# An antibody Fv against an Arthrobacter zinc-finger protein

The starting design was an antibody Fv that sat across a largely acidic, loop-rich face of its target, an elongation factor G-binding protein C-terminal treble-clef zinc-finger domain-containing protein from Arthrobacter. All structures here were computed, and every statement about binding is a prediction drawn from those models rather than a measurement.

Target: MKALTQAAIRKSFINASKSQTAAVNFPADFDEIDWENIDQFGWRDHKMPQRSYLVTESAGKPVTILLRAPELVSAGRKAMCALCEDLEDNDDVYLFVAPKAGSAGKNGNSVGTLIHSAFSCSRNVRMDVLPNPIHPDPELVKAERIRKLRERTEQFIRKVRG

Starting Fv: VH: EVQLVESGGGLVQPGGSLRLSCAASGFDLDRATMHWVRQAPGKGLEWVASIDPDRGSTSYADSVKGRFTISADTSKNTAYLQMNSLRAEDTAVYYCARASRYLSQGFQLILYWGQGTLVTVSS VL: DIQMTQSPSSLSASVGDRVTITCRASQSGRILVAWYQQKPGKAPKLLIYSTSTLYSGVPSRFSGSRSGTDFTLTISSLQPEDFATYYCQQSRSGTLYVTFGQGTKVEIK

Structure prediction before any mutation:
Amino acid sequence: MKALTQAAIRKSFINASKSQTAAVNFPADFDEIDWENIDQFGWRDHKMPQRSYLVTESAGKPVTILLRAPELVSAGRKAMCALCEDLEDNDDVYLFVAPKAGSAGKNGNSVGTLIHSAFSCSRNVRMDVLPNPIHPDPELVKAERIRKLRERTEQFIRKVRG
Amino acid sequence: EVQLVESGGGLVQPGGSLRLSCAASGFDLDRATMHWVRQAPGKGLEWVASIDPDRGSTSYADSVKGRFTISADTSKNTAYLQMNSLRAEDTAVYYCARASRYLSQGFQLILYWGQGTLVTVSS
Amino acid sequence: DIQMTQSPSSLSASVGDRVTITCRASQSGRILVAWYQQKPGKAPKLLIYSTSTLYSGVPSRFSGSRSGTDFTLTISSLQPEDFATYYCQQSRSGTLYVTFGQGTKVEIK
């Protein structure tokens, strides 16, 4: 995806108030993000640990979703991530909850989704592909996994908007 | 600018103790995974310990488990390696290092290294 | 834990030579490898991450690849500044532990 500034990310929230976007604490290594090799990224706010953020692209524009993490005292689970559908990542999967955009969100409506706690989806879809009788060409398999990641993320964005 | 400065190395007898310090600047330690990596004279790199202050988790190499303790004081932006029950085999240059979380997307990629501090364990 | 067996332990080469260094993982599967260069008296420097991605500012003569459990660092045309010791490194997602290969010393012939 195209490189983003912290300011651009703050402006791209679809489900957060101005005070919430102003309060975002970015990761210490923000300047180390490998923008060319990701479709999305996320992080947990270190000062507000019940908040996480997922940054992605939709229709060529940045989109950022405010997520609420579940109680962090609960161990994550070995489960399928709803976005990348990867099970081989050792990272745990959490149920994140996004307030809906607009008046639905103000009324308490939200959307839950399972995502890796390290927000590793862009890496997972690009990992080397083992031979597969259905799709023997590894580059085609990676391209399809990336396409599906983007598609499922778009579906999640629509649920948050809608 | 990211900088890591180790201190506390020196000469110590077998069975003794030492505490290494790693003063960090250019980033907040409480948001970073820190490592200690050592290198015996003329030998290769050996990972020693890691701390993730965000999750409160630590990990140790089998060769030092039970003898060494990694810690962090986020108010001083400093990581520590407490080394107890030192052995001659522990003689090495000790590097403090920071992993890049987002360049590697969760892989422990060690991007920034200090200049190292020498620990000599000898009678 | 995954062990990384690095070979050769040393090699001699001339400026302009193609140099290949290999790390073999003890297990197959989802493994990412980084490559480091270290000169005497200095801390290691990152060359390659995620198996094949060149770190910013590293010359394009360096490349990384994988075949099965073998991870390879290649220097296509050795330069005078490339005489150093090289290390591979792996870790797995969700863990804090790290494993280095034993190192390969590249010396002038």

Antibody residues carry H: or L: for the heavy or light chain and are numbered sequentially along each. Residues without a prefix belong to the target.

CDR-H3 lay in the middle. H:R98 formed a salt bridge with E32, which also took hydrogen bonds from H:S100 and H:Y112, while H:Y102 rested against P27, D29, I33 and W43, and H:Q105 held R123. In CDR-H2, H:D54 paired with R44 and H:R55 with D91. The light chain reached D86 through L:R30 and covered R123 and M127 with L:L32.

Each mutant was compared with its parent, the best design up to that point.

## H:R98->E

The H:R98->E swap was predicted to weaken binding severely. The arginine, at the base of CDR-H3, had paired with E32 on a target helix, and the mutant gave no reliable pose. A carboxylate facing E32 and nearby D29 probably turned attraction into repulsion. The starting design remained the parent.

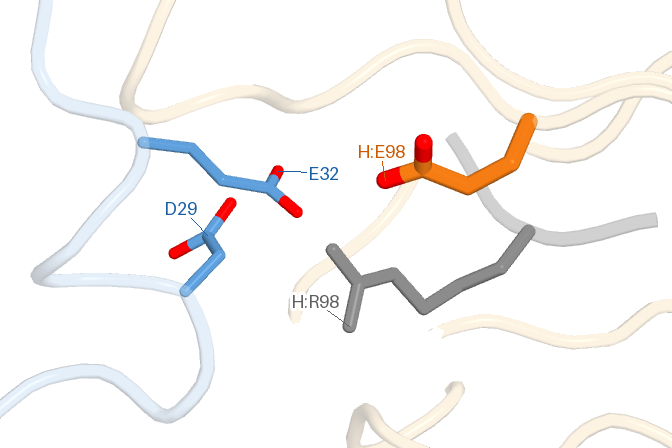
H:R98->E beside D29 and E32, with the old side chain in gray, the new one in orange and target residues in blue. Each close-up shows one of several predicted models, with close polar atoms joined by dashes; the description keeps to bonds found in a majority of the models.

## H:R31->E and H:F107->Y

With H:R31->E and H:F107->Y together, the modelled interaction got stronger. In CDR-H1, the arginine had simply leaned on H46; the glutamate kept that contact, met A28 and hydrogen-bonded to its backbone. In CDR-H3, the tyrosine settled against R123, which the phenylalanine had only grazed.

H:D28 also engaged H46, while H:R98 and H:S100 let go of E32 and H:Q105 lost a hydrogen bond to R123. Either swap could have supplied the gain, and both went into the new parent.

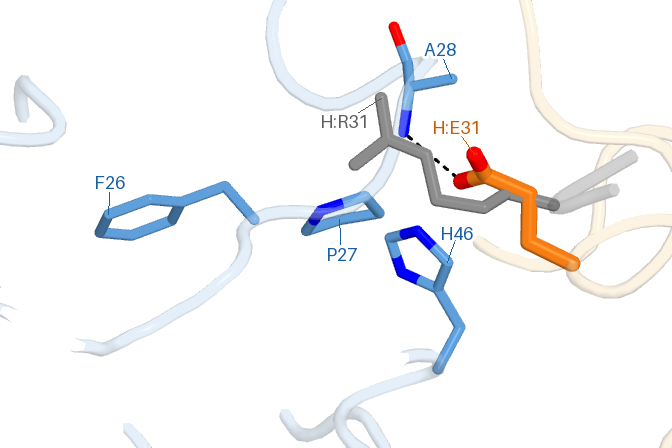
H:R31->E with target residues F26, P27, A28 and H46.

## H:S100->H and H:Y107->F

Combining H:S100->H with H:Y107->F was expected to hurt badly. The serine had been hydrogen-bonded to D29 and the tyrosine had lain against R123, but the mutant could not be placed with confidence. Since the starting design had accommodated H:F107, crowding by the histidine seemed the likelier cause, though it was not tested alone. Neither swap was kept.

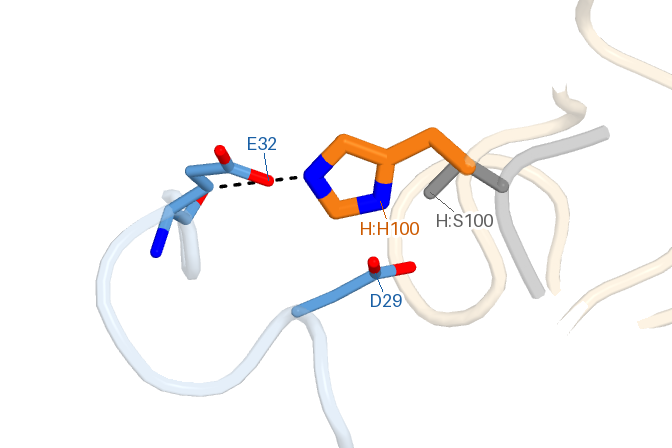
H:S100->H near D29 and E32.

## H:D28->T

H:D28->T left predicted binding about where it was. The CDR-H1 aspartate had touched and hydrogen-bonded to H46, whereas the threonine found no lasting partner. H:E31 lost its bond to A28, but H:R98 and H:S100 regained E32, which may have compensated. The parent kept its aspartate.

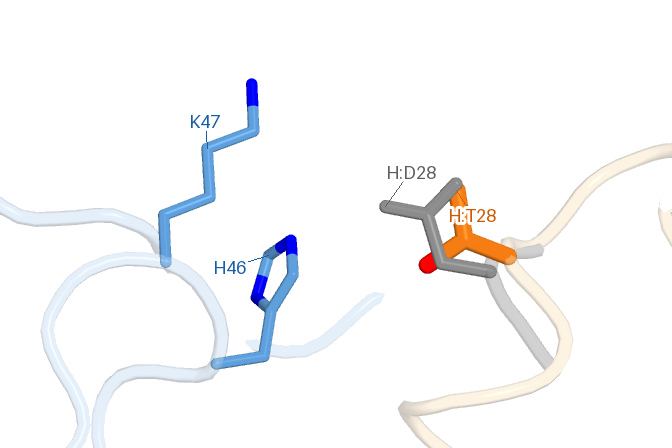
H:D28->T alongside H46 and K47.

## H:A32->F

The H:A32->F swap was predicted to strengthen binding. This CDR-H1 alanine had made no stable contact, and the phenylalanine reached across to A28 and D29 in a target loop. The ring probably covered surface that a methyl group was too short to reach. H:D54 also drew against R44, while H:D28 and H:Q105 loosened from H46 and S120, respectively. This mutant became the parent.

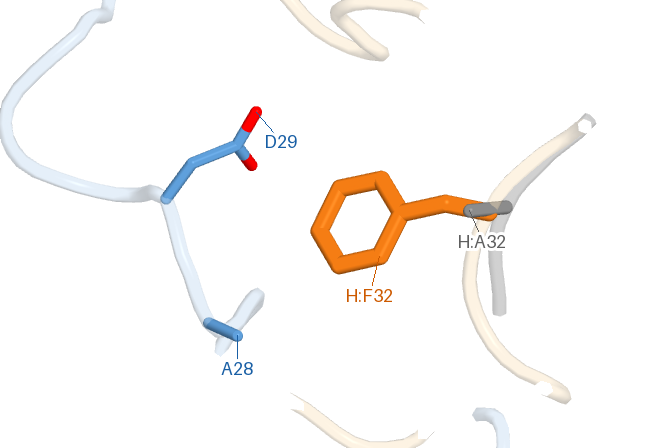
H:A32->F with A28 and D29.

## H:G106->V

The modelled interaction became much weaker with H:G106->V. The CDR-H3 glycine had skimmed A118, and the valine only brushed R123. The losses lay elsewhere: H:D54 gave up its salt bridge with R44, and L:L32 came off R123. Glycine allows tight approaches and unusual backbone angles, so a side chain here may have disturbed how the whole loop was seated. The swap was dropped.

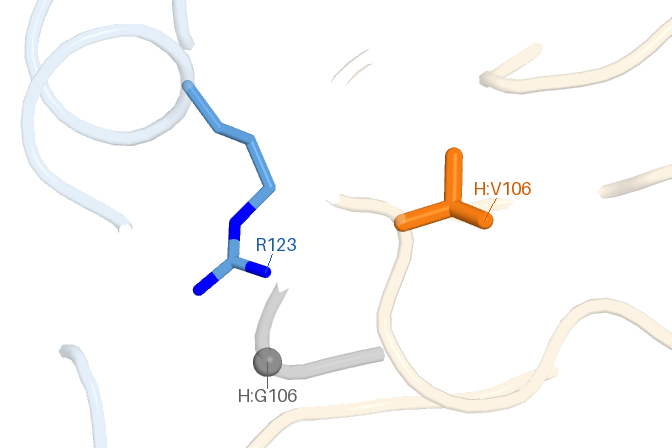
H:G106->V near R123, with the old binder superposed on the new pose.

## L:I31->F

In CDR-L1, L:I31->F made no appreciable difference to predicted binding. Both side chains made only glancing contact with M127, so the ring apparently had little to cover. Farther away, H:D28 gained a salt bridge with K47 and H:D54 eased off R44. The isoleucine stayed.

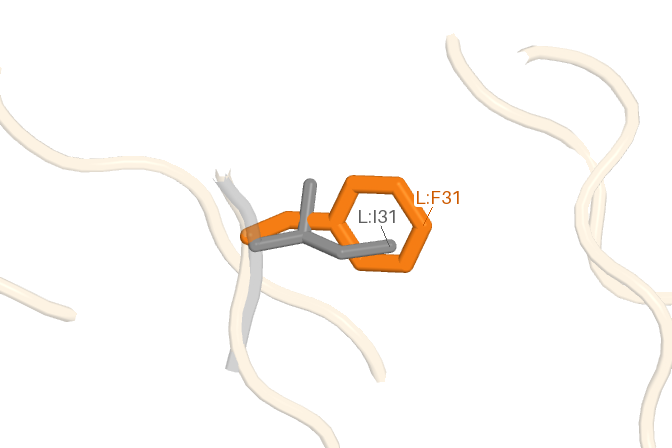
L:I31->F, with no target residue near enough to be drawn.

## H:F32->I

H:F32->I was expected neither to help nor to hurt. The isoleucine retained the contact with D29 but not with A28, and H:D54 fitted less closely against R44. A reasonably large hydrophobic group seemed sufficient here, aromatic or not. The parent was unchanged.

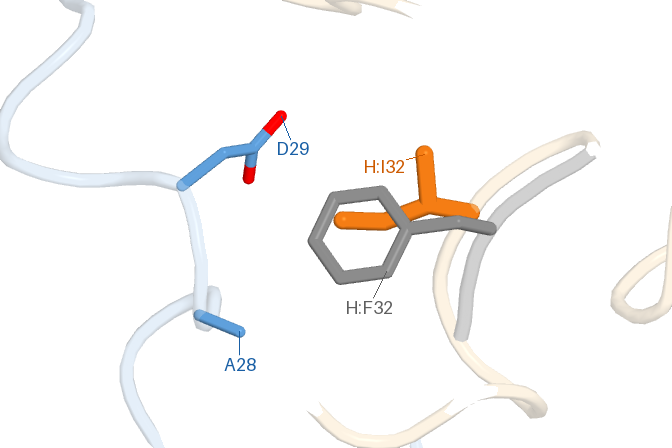
H:F32->I next to A28 and D29.

## H:S100->Y and L:L32->F

The pair H:S100->Y and L:L32->F was predicted to weaken binding drastically. The serine had sat just within reach of D29 and E32, and the CDR-L1 leucine against R123 and M127. No convincing pose emerged for the mutant. As with the earlier histidine, a ring at H:100 may have lacked room, but the light-chain swap could also have been responsible. Both were discarded.

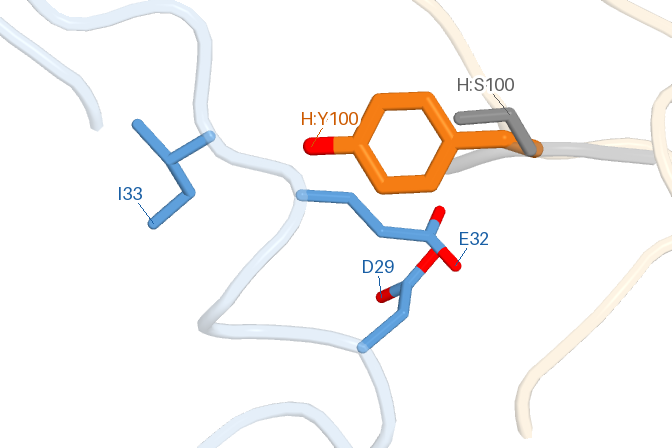
H:S100->Y with D29, E32 and I33, the mutant overlaid on the earlier design's pose.

## H:F32->Y

With H:F32->Y, the modelled interaction held steady. The tyrosine covered A28 and D29 as before and added hydrogen bonds to the side chain and backbone of D29. Meanwhile H:Y102 lost D29 and H:Q105 gained F41. The new bonds may have done little more than replace bonds to water, and the phenylalanine was retained.

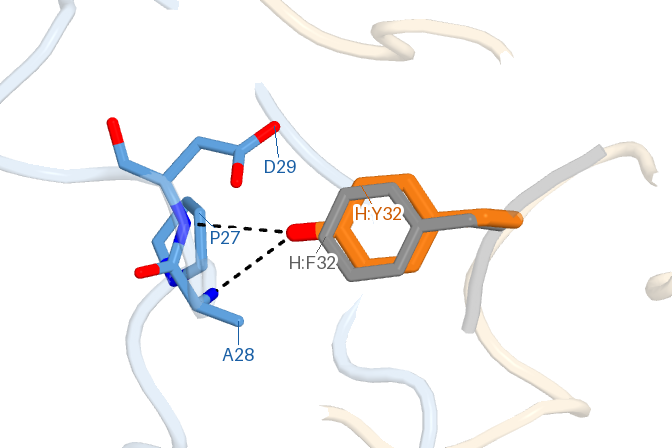
H:F32->Y with P27, A28 and D29.

## L:G29->F

L:G29->F was expected to help. The CDR-L1 glycine had no persistent contact, whereas the phenylalanine lay against E88, D128, V129 and L130. The valine and leucine offered nonpolar surface well suited to a ring, and burying it probably drove the gain. L:R30 also exchanged a salt bridge with E88 for a hydrogen bond to the D128 backbone, framework residue L:R66 paired with D128, and H:D54 slackened against R44. The swap was carried into the next parent.

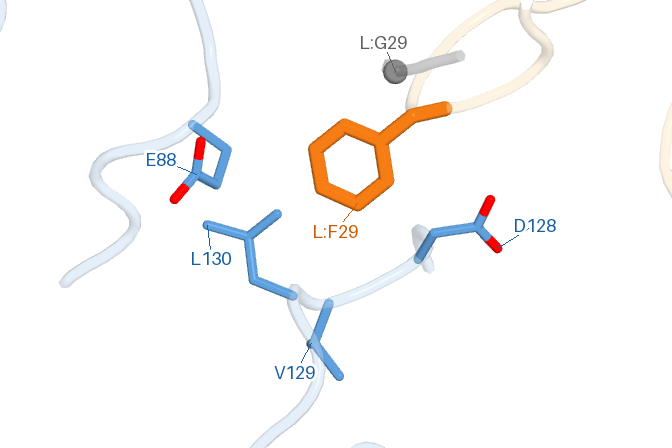
L:G29->F with E88, D128, V129 and L130.

## H:E31->H and H:G106->W

Together, H:E31->H and H:G106->W made the modelled interaction far weaker. The histidine stayed against H46 but lacked the glutamate's bond to the A28 backbone. The tryptophan lay across R123 and M127, where the glycine had only skirted D91 and A118. H:D28 lost its hydrogen bond to H46 and H:R55 its bridge to D92, although H:R98 recovered E32.

The earlier valine result cast suspicion on replacing the glycine, but the two swaps were not separated. Neither was adopted.

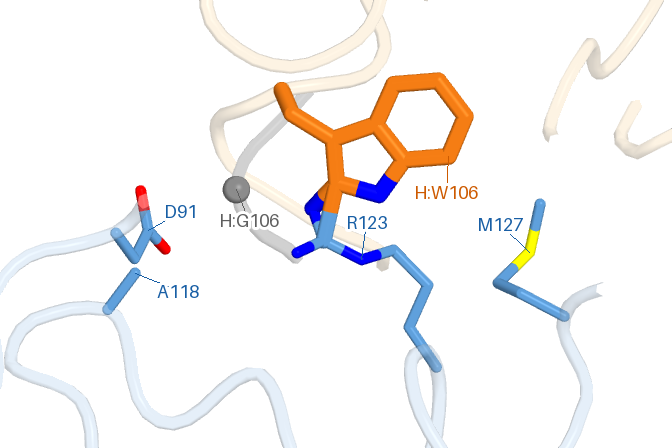
H:G106->W among D91, A118, R123 and M127.

## H:Y102->E

H:Y102->E was expected to hurt a great deal. The CDR-H3 tyrosine had rested on P27, D29 and F41. The glutamate still reached P27 and D29, touched I33 and made a backbone hydrogen bond to D29, but it lost F41 and brought its charge close to that of D29. H:R55 shifted from D92 to D91. Putting an acid on a partly hydrophobic patch, beside another acid, was the probable cost. The tyrosine stayed.

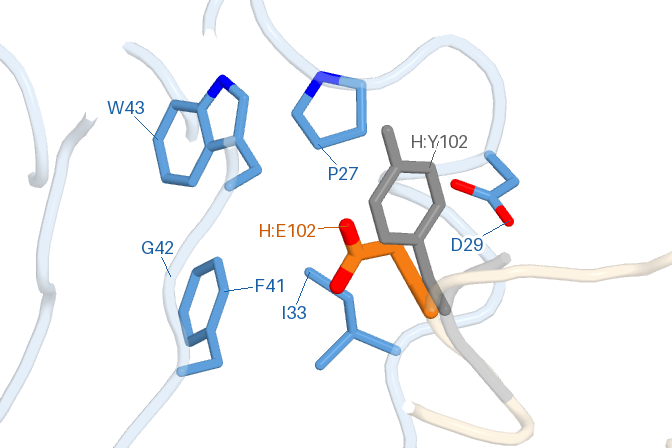
H:Y102->E with P27, D29, I33, F41 and W43.

## H:Y102->W and L:S28->K

The combination of H:Y102->W and L:S28->K was predicted to weaken binding. The tryptophan kept the tyrosine's partners, added E32 and I33, and hydrogen-bonded to D29. In CDR-L1, the serine had grazed D128, and the lysine found no regular partner. H:D28 lost its bond to H46, H:R55 moved from D92 to D91, and H:R98 regained E32. These contacts did not explain the decline or show which swap caused it, and both were dropped.

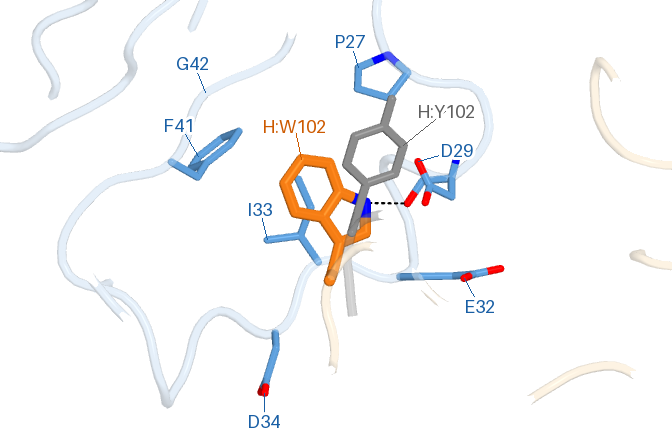
H:Y102->W with P27, D29, E32, I33 and F41.

## The final design

The best design overall carried H:R31->E, H:A32->F, H:F107->Y and L:G29->F. It had a confidently modelled interface and was predicted to bind much more strongly than the start.

Final Fv: VH: EVQLVESGGGLVQPGGSLRLSCAASGFDLDEFTMHWVRQAPGKGLEWVASIDPDRGSTSYADSVKGRFTISADTSKNTAYLQMNSLRAEDTAVYYCARASRYLSQGYQLILYWGQGTLVTVSS VL: DIQMTQSPSSLSASVGDRVTITCRASQSFRILVAWYQQKPGKAPKLLIYSTSTLYSGVPSRFSGSRSGTDFTLTISSLQPEDFATYYCQQSRSGTLYVTFGQGTKVEIK

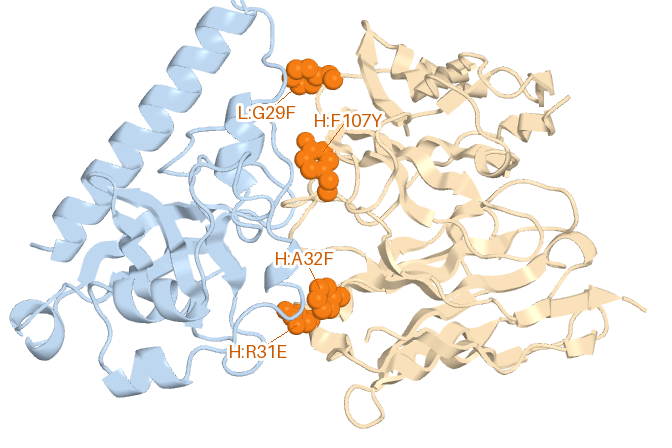
The whole final complex, with the target in pale blue, the binder in pale orange and the side chains that differ from the start as orange spheres.

## What this target wants

The predictions favored large hydrophobic side chains where small residues had left target surface uncovered: phenylalanine at L:29 against V129 and L130, and phenylalanine, isoleucine or tyrosine at H:32 beside D29. They also favored H:E31 by A28 and H46 with H:Y107 against R123, though only as a pair.

In the center, the models preferred tyrosine at H:102 over P27 and F41, arginine at H:98 facing D29 and E32, and glycine at H:106. A small serine at H:100 looked safest, although its replacements always came with another swap. Around these, H:D54 met R44, and H:R55, L:R30 and L:R66 met the acidic loop residues D92, D86 and D128.

The predictions argued against acids at H:98 or H:102 and against added bulk at H:106 and probably H:100. Extra contacts alone were a poor guide, since the hydrogen bonds of H:Y32 brought no predicted gain.